Reshaping a minibinder against a phage DNA polymerase

The target is a DNA polymerase from Stephanstirmvirinae, or possibly one domain of it. The binding site spans helices, strands and loops, and mixes nonpolar patches with lysines and arginines.

The target sequence: MKKGKRKVTVLTERGEIPLIVDVERRLWEGGVINGKRVNTFIDPSYAAWKGMFNRAYNMENIRPGYKDVTVCDAWFTFSNFDNWYQEHSVEGFVLDKDLVLEGNTVYCPEYCRFVPPYINTLLSYAKRYERKYLLGAHVRKDGKIYAKASGSKGKHLGYFATEEEAHFAWLKDKAKSIRETADRYKEEEHFYPEVYNTLVNKADFYCHLAETKTVFRG

The starting design, a helical minibinder of 69 residues: DEVPEFVRELFKKFGEEAEELFDEKLEELEEAENEEEREAVFEQLEDTGMIQDFETIQLFREYFKEKGR

A model of the two together, with the target as the first chain:
């Protein structure tokens, strides 16, 4: 049985960066939809590894939020990442780099955690580059202004005289939801105190913005 | 119909809250007036970590290009 290392390169602003794939891949699952090939990976560590490098280094699609994001040196070798992944992954959880240290720009073992998807779902924002209204605020065709919680089942939070008042109501509701989620998360078997603390701090921050009538810009 | 439903099933595997998020984002994609708006929604979907396969997100992007958006 032949074992080997192979290099895979990622094109960056600094040129091609070699990556090392030094383990045999696990079984893959794939299919065809609309005449195009898609893969449902049976090997989620490899998918996460590739996605991480695509987000950090893909020159053709660098997102503003990922401009300064890097991967620690050890994880340029897949087996190092895979060993960490197998030790820390939780089925059904997602990899996150930002919940232990807000503003972290490095994928590394110190700051990356697997968290329940309901946390990432909750913290998602509707950030449109052409946003017409503040987060949580909506204006009907008849000019009435209302606030609505996020999600397809988000509750109506009432009507308000101004867009800002609707936004502040949304902030209060978001803070409450985050506190409830922090309490839910605290009961998880794979609970991290650092992630819980970040959730509490986010809730306090949103609540403070609402109380001081300060607009949250994202 | 086949592409959006396939992606919904990916989110559904992560629970009801994830499926609800996907439904909201799908409505935003359908209502988007230009490519910049659509790309913002795709970035949000990618940030969830629930679409692990790069080819899948590309297929989803192409689906909305073909609908003239």
């Amino acid at each position: 049985m032949k074992k080997g290392k192979r290099k895979v390169t990622v094109l960056t602003e600094r040129g091609e960066i070699p990556l090392i794939v030094d383990v045999e891949r696990r079984l893959w699952e794939g299919g065809v939809i609309n005449g195009k090939r898609v893969n449902t990976f049976i090997d989620p560590s490899y998918a996460a590894w590739k996605g991480m490098f695509n987000r950090a280094y893909n020159m053709e699609n660098i997102r503003p939020g990922y401009k300064d994001v890097t991967v620690c040196d050890a994880w340029f070798t897949f087996s190092n990442f895979d060993n960490w992944y197998q030790e820390h992954s939780v089925e059904g959880f997602v990899l996150d780099k930002d919940l232990v240290l807000e503003g972290n720009t490095v994928y590394c073992p110190e700051y990356c955690r697997f968290v329940p998807p309901y946390i990432n779902t909750l913290l998602s924002y509707a950030k449109r580059y052409e946003r017409k209204y503040l987060l949580g605020a909506h204006v009907r065709k008849d000019g009435k202004i209302y606030a609505k919680a996020s999600g397809s089942k988000g509750k109506h939070l009432g009507y308000f005289a101004t867009e800002e008042e609707a936004h502040f109501a949304w902030l209060k509701d978001k803070a409450k939801s985050i506190r409830e989620t922090a309490d839910r998360y605290k009961e998880e078997e794979h609970f991290y105190p650092e992630v819980y603390n970040t959730l509490v701090n986010k809730a306090d921050f949103y609540c403070h913005l609402a109380e001081t009538k300060t607009v949250f810009r994202g | 119909d086949e592409v959006p439903e396939f992606v919904r099933e990916l989110f559904k595997k992560f629970g009801e809250e994830a499926e609800e998020l996907f439904d909201e984002k799908l409505e935003e994609l359908e209502e988007a007036e230009n490519e910049e708006e659509r790309e913002a929604v795709f970035e949000q979907l990618e940030d969830t970590g629930m679409i692990q396969d790069f080819e899948t997100i590309q297929l989803f992007r192409e689906y909305f290009k073909e609908k003239g958006r």

All structures and binding outcomes here are computed estimates, untested by experiment. Each design is made from the best so far, the incumbent, and compared with it.

The first design is F14D+K25Q+T48H. Binder Phe14, in helix 1, rests against target Gly92, Val94 and Pro117, Lys25 has no regular partner, and Thr48 grazes target Val94, Asn120 and Ser124. Is predicted binding lower or higher? Lower, with no reliable pose. Replacing an aromatic ring with a charge beside a nonpolar patch is a likely cause, though the bulkier histidine may contribute.

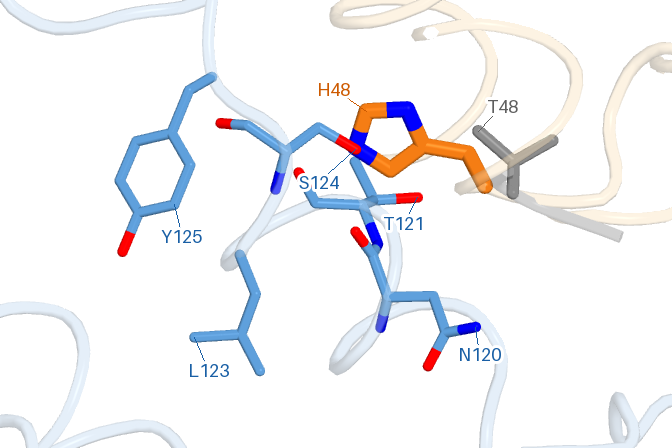
T48H laid onto the earlier pose near target Asn120 and Ser124, with the old side chain gray, the new one orange and target residues blue. Here and below, any dashes link polar atoms that lie close in one sampled model; the description keeps to bonds found in a majority of the models.

In L21V+E62D, binder Leu21 in helix 2 starts against target Thr121, and Glu62 in helix 4 forms a salt bridge with target Lys36. Is this an upgrade? No, it is a predicted sideways move. Val21 still meets Thr121, while the shorter Asp62 loses the bridge. New links from binder Asp47 and Asp53 to target Lys127 and Asn39, respectively, may compensate.

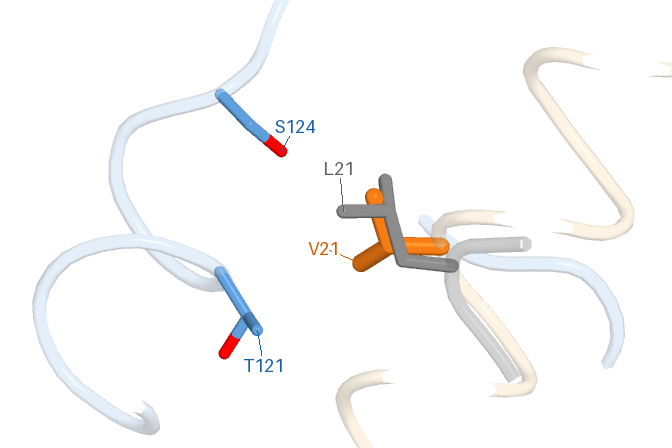
L21V beside target Thr121 and Ser124.

F6D+E24L+E46L spans three helices. Binder Phe6 lies on target Ile33 and Val38, Glu24 hydrogen-bonds to the backbone of target Gly151, and Glu46 pairs with target Arg63. Is this a stronger binder? No, it is predicted to be weaker, and its placement is uncertain. Leucine can make neither polar interaction, which may explain the decline.

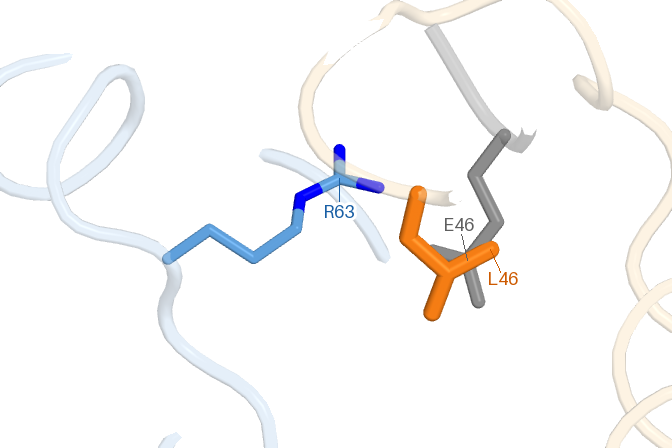
E46L beside target Arg63.

E36M+Q44Y+D47I alters helix 3, where binder Glu36 meets target Tyr129, Gln44 meets target Ala126, and Asp47 hydrogen-bonds to target Tyr66. Does predicted binding fall or rise? It falls, and no dependable pose emerges. This face probably needs polar side chains more than added hydrophobic bulk.

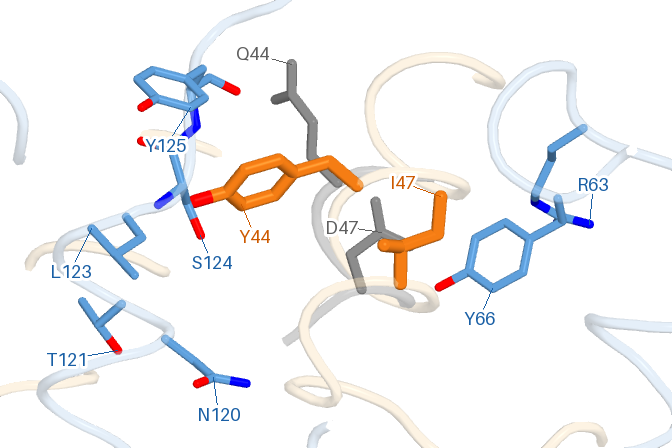
D47I and Q44Y laid onto the earlier pose near target Arg63, Tyr66 and Tyr125.

E2R+Q44K+M50G replaces binder Glu2, Gln44 and Met50, which touch target Ile33, Ala126 and Pro117, respectively. Is it an upgrade? No, it is a predicted downgrade, without a settled pose. Glycine strips a nonpolar contact from the binder's loop, and added positive charges may suit this basic site poorly.

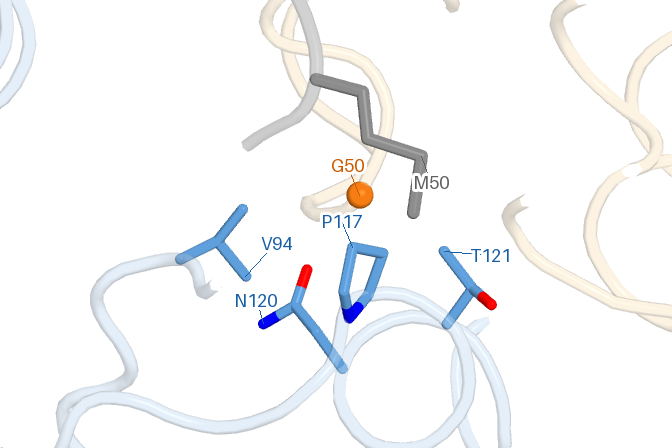
M50G near target Val94 and Pro117.

Before A40G+T48S+E55D, binder Ala40 sits against target Tyr129, Thr48 grazes target Val94, Asn120 and Ser124, and Glu55 brushes target Arg37. Is the variant a stronger binder? Yes, it is predicted to be stronger, and it becomes the incumbent. The new side chains make only light contact, but the pose shifts. In binder helix 2, Glu17 reaches target Tyr118, Glu24 bridges to target Lys148, and Lys25 meets target Tyr125. Smaller side chains may let the binder settle differently, though no single substitution can be credited.

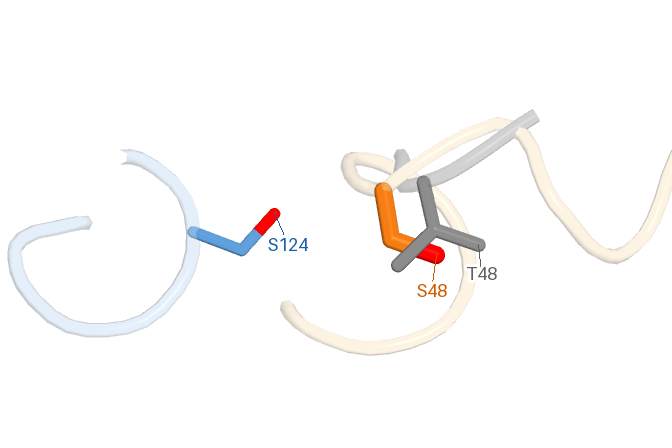
T48S beside target Ser124.

E2K+E17D+E20P changes binder Glu2, which touches target Ile33, and two helix 2 residues. Glu17 contacts target Tyr118 and Thr121 and pairs with target Arg184, while Glu20 lies against target Lys153 and shares a backbone hydrogen bond with target Ser152. Is predicted binding lower or higher? Far lower, with no trustworthy pose. Proline probably distorts the helix, and aspartate may fall short of Arg184.

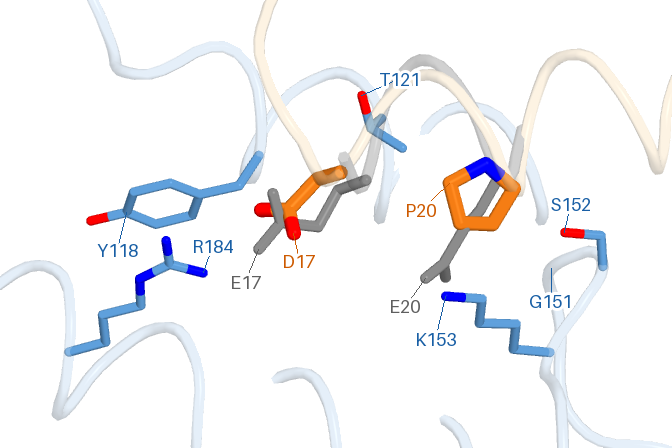
E17D and E20P laid onto the earlier pose near target Tyr118, Ser152, Lys153 and Arg184.

In D1M+E43D+D53N, binder Asp1 starts without a regular partner, Glu43 skims target Arg63, Pro64 and Gly65, and Asp53 rests on target Phe41. Is this an upgrade? Yes, a predicted upgrade, and all three substitutions carry forward. Asp43 makes a salt bridge and a backbone hydrogen bond with Arg63, Asn53 adds a hydrogen bond to the backbone of target Asn39, and Met1 brushes target Ile33 and Asn34. The shorter acid may place its charge better, although its effect is not isolated.

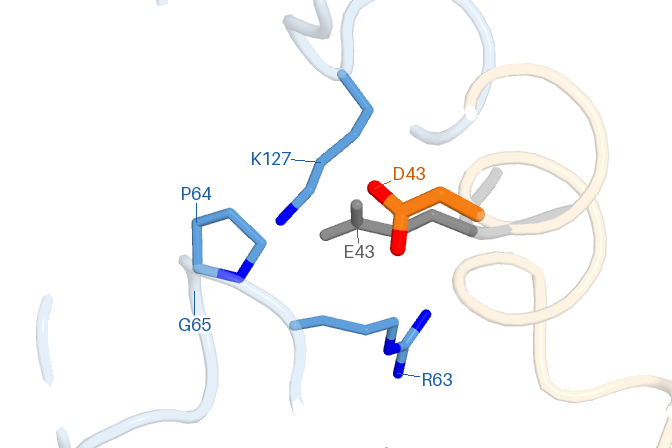
E43D near target Arg63, Pro64, Gly65 and Lys127.

M1I+F54K+E66D alters the binder's lightly engaged Met1 and helix 4, where Phe54 leans on target Asn54 and Glu66 pairs with target Lys36. Does it bind more strongly? No, it is predicted to be far weaker and cannot be placed reliably. Lysine gives up the ring's broad surface and may be repelled by the basic site, while the shorter Asp66 might miss Lys36.

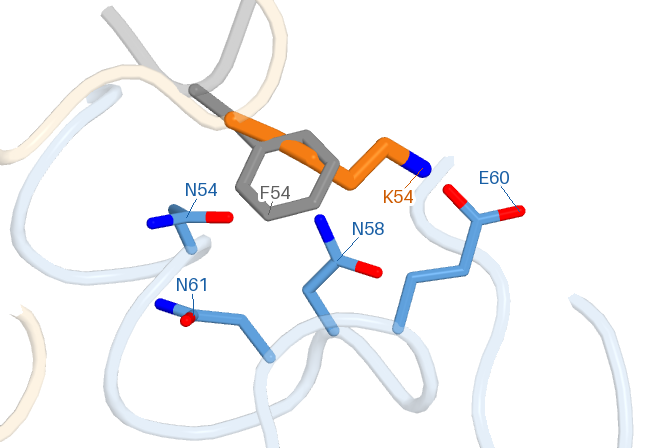
F54K laid onto the earlier pose near target Asn54, Asn58, Glu60 and Asn61.

F14Y+N34S+S48T involves binder Phe14, on target Val94 and Pro117, the unengaged loop residue Asn34, and Ser48, which grazes target Asn120 and Ser124. Does predicted binding go down or up? Far down. Tyr14 keeps the same partners, Thr48 again brushes Val94, and Ser34 stays free. Binder Asp43 loses its backbone bond to target Arg63, but Asp47 gains links to target Tyr66 and Lys127. These contacts do not explain so large a drop.

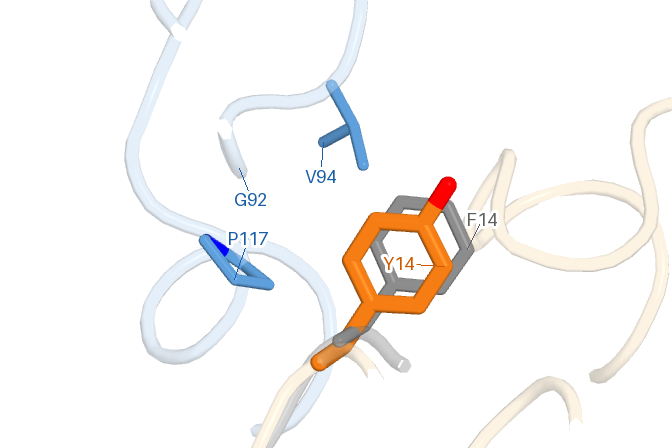
F14Y beside target Gly92, Val94 and Pro117.

Before E2N+E20T+E24M, binder Glu2 brushes target Asn34, Glu20 holds target Ser152 and Lys153, and Glu24 bonds to target Lys148 and Gly151. Is this an upgrade? No, it is a large predicted downgrade. None of the new residues keeps a stable contact, the pose shifts, and binder Phe14 leaves target Pro117. The two helix 2 glutamates probably help anchor the binder at this target loop.

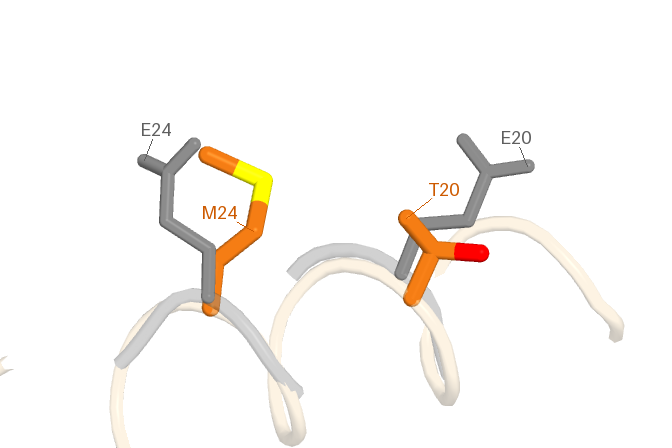
E24M and E20T, with the old binder laid onto the new pose and no target residue close enough to draw.

E36Q+D47E+L59V changes binder Glu36, near the like charge of target Glu130, along with Asp47, which skims target Arg63, Ser124 and Lys127, and Leu59, which lies on target Lys36 and Val38. Is the variant stronger? No, its predicted binding is weaker. Gln36 removes the repulsion, Glu47 bonds to target Arg63 and Tyr66, and Val59 keeps its partners. However, binder Asp43 loses its backbone bond to Arg63, and Glu62 its bridge to Lys36. The longer Glu47 may disturb its neighbors, but the contacts give no clear explanation.

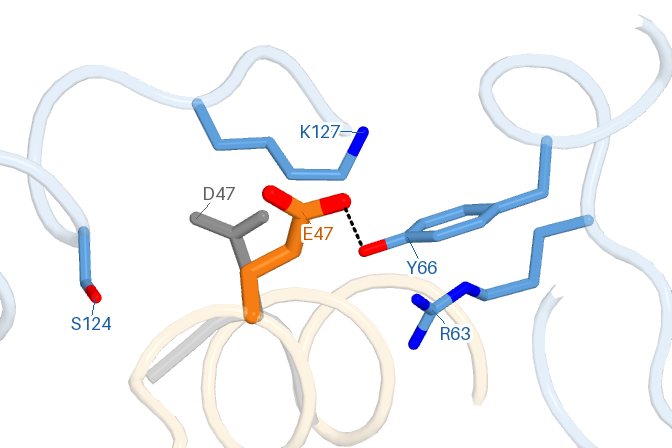
D47E near target Arg63, Tyr66, Ser124 and Lys127.

F6V+F42M replaces two binder rings: Phe6, against target Ile33, and Phe42 in helix 3, with no regular target partner. Is predicted binding lower or higher? Higher, making this the incumbent. Neither new residue steadily touches the target, binder Asp43 and Asn53 lose hydrogen bonds, and binder Arg61 comes near the like charge of target Arg63. The contacts do not account for the gain, which might reflect repacking of the binder's helices.

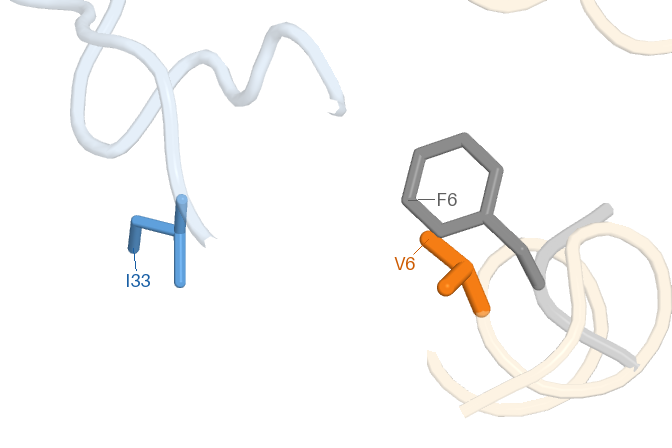
F6V near target Ile33.

In E28R+E39R+D43V, three binder acids are replaced. Glu28 hydrogen-bonds to the backbone of target Ser152, Glu39 rests on target Arg128, and Asp43 bridges target Arg63 and Arg128. Is it an upgrade? No, it is a large predicted downgrade, with no credible pose. Removing acids and adding arginines probably turns attraction into repulsion.

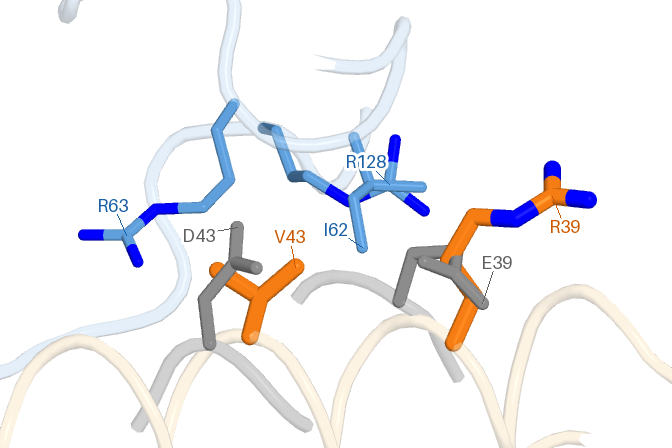
D43V and E39R near target Ile62, Arg63 and Arg128.

E24N+Q58N shortens binder Glu24, which lies along target Gly151, Ser152 and Lys153, and Gln58, which grazes target Asn61. Is this a stronger binder? No, it is predicted to be weaker. Asn24 hydrogen-bonds to the Ser152 backbone but loses the flanking residues, and Asn58 has no lasting contact. Glutamate's reach and charge may matter, as every design replacing Glu24 fares worse, though always alongside other substitutions.

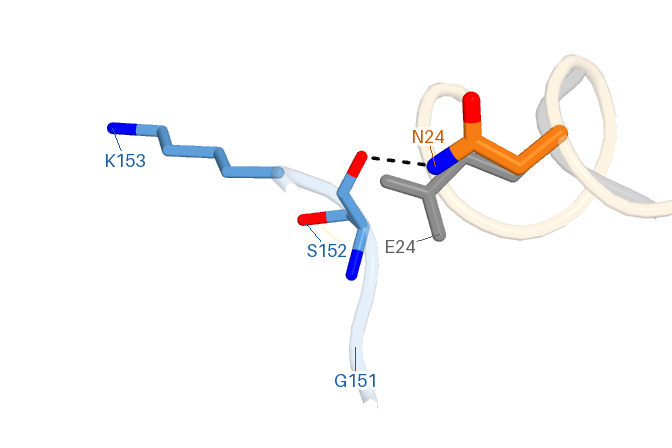
E24N beside target Gly151, Ser152 and Lys153.

The best design carries D1M+F6V+A40G+F42M+E43D+T48S+D53N+E55D. It has a confidently modeled interface and is predicted to bind far better than the start.

Its sequence: MEVPEVVRELFKKFGEEAEELFDEKLEELEEAENEEEREGVMDQLEDSGMIQNFDTIQLFREYFKEKGR

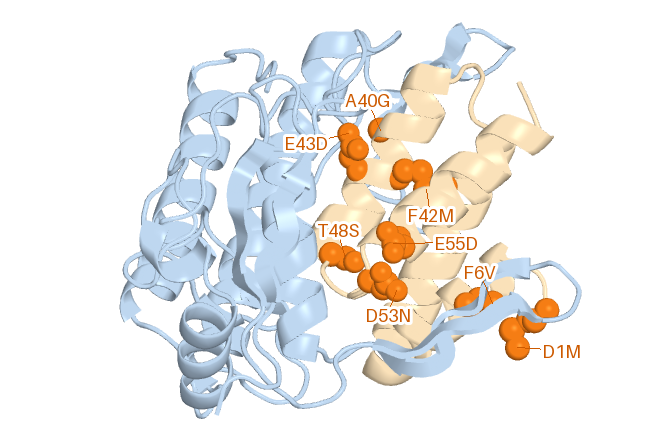
The final complex, with the target pale blue, the binder pale orange and side chains that differ from the start as orange spheres.

The predictions favor an acidic binder face with a few nonpolar anchors. Binder Asp43, Glu46 and Asp47 surround target Arg63, with Asp43 also reaching target Arg128 and Glu46 target Arg55. In helix 2, Glu17 pairs with target Arg184, while Glu24, Glu27 and Glu28 hold the loop around target Ser152. The anchors are binder Phe14 and Met50 at target Pro117, and Phe54 against target Asn54 and Arg55.

Small residues at binder positions 40 and 48 appear welcome, position 21 tolerates valine, and position 6 need not be aromatic. Since substitutions come in groups, these assignments remain inferences. The predictions argue against trading interface acids for basic or hydrophobic residues, making the anchors more polar or removing them, and putting proline in helix 2.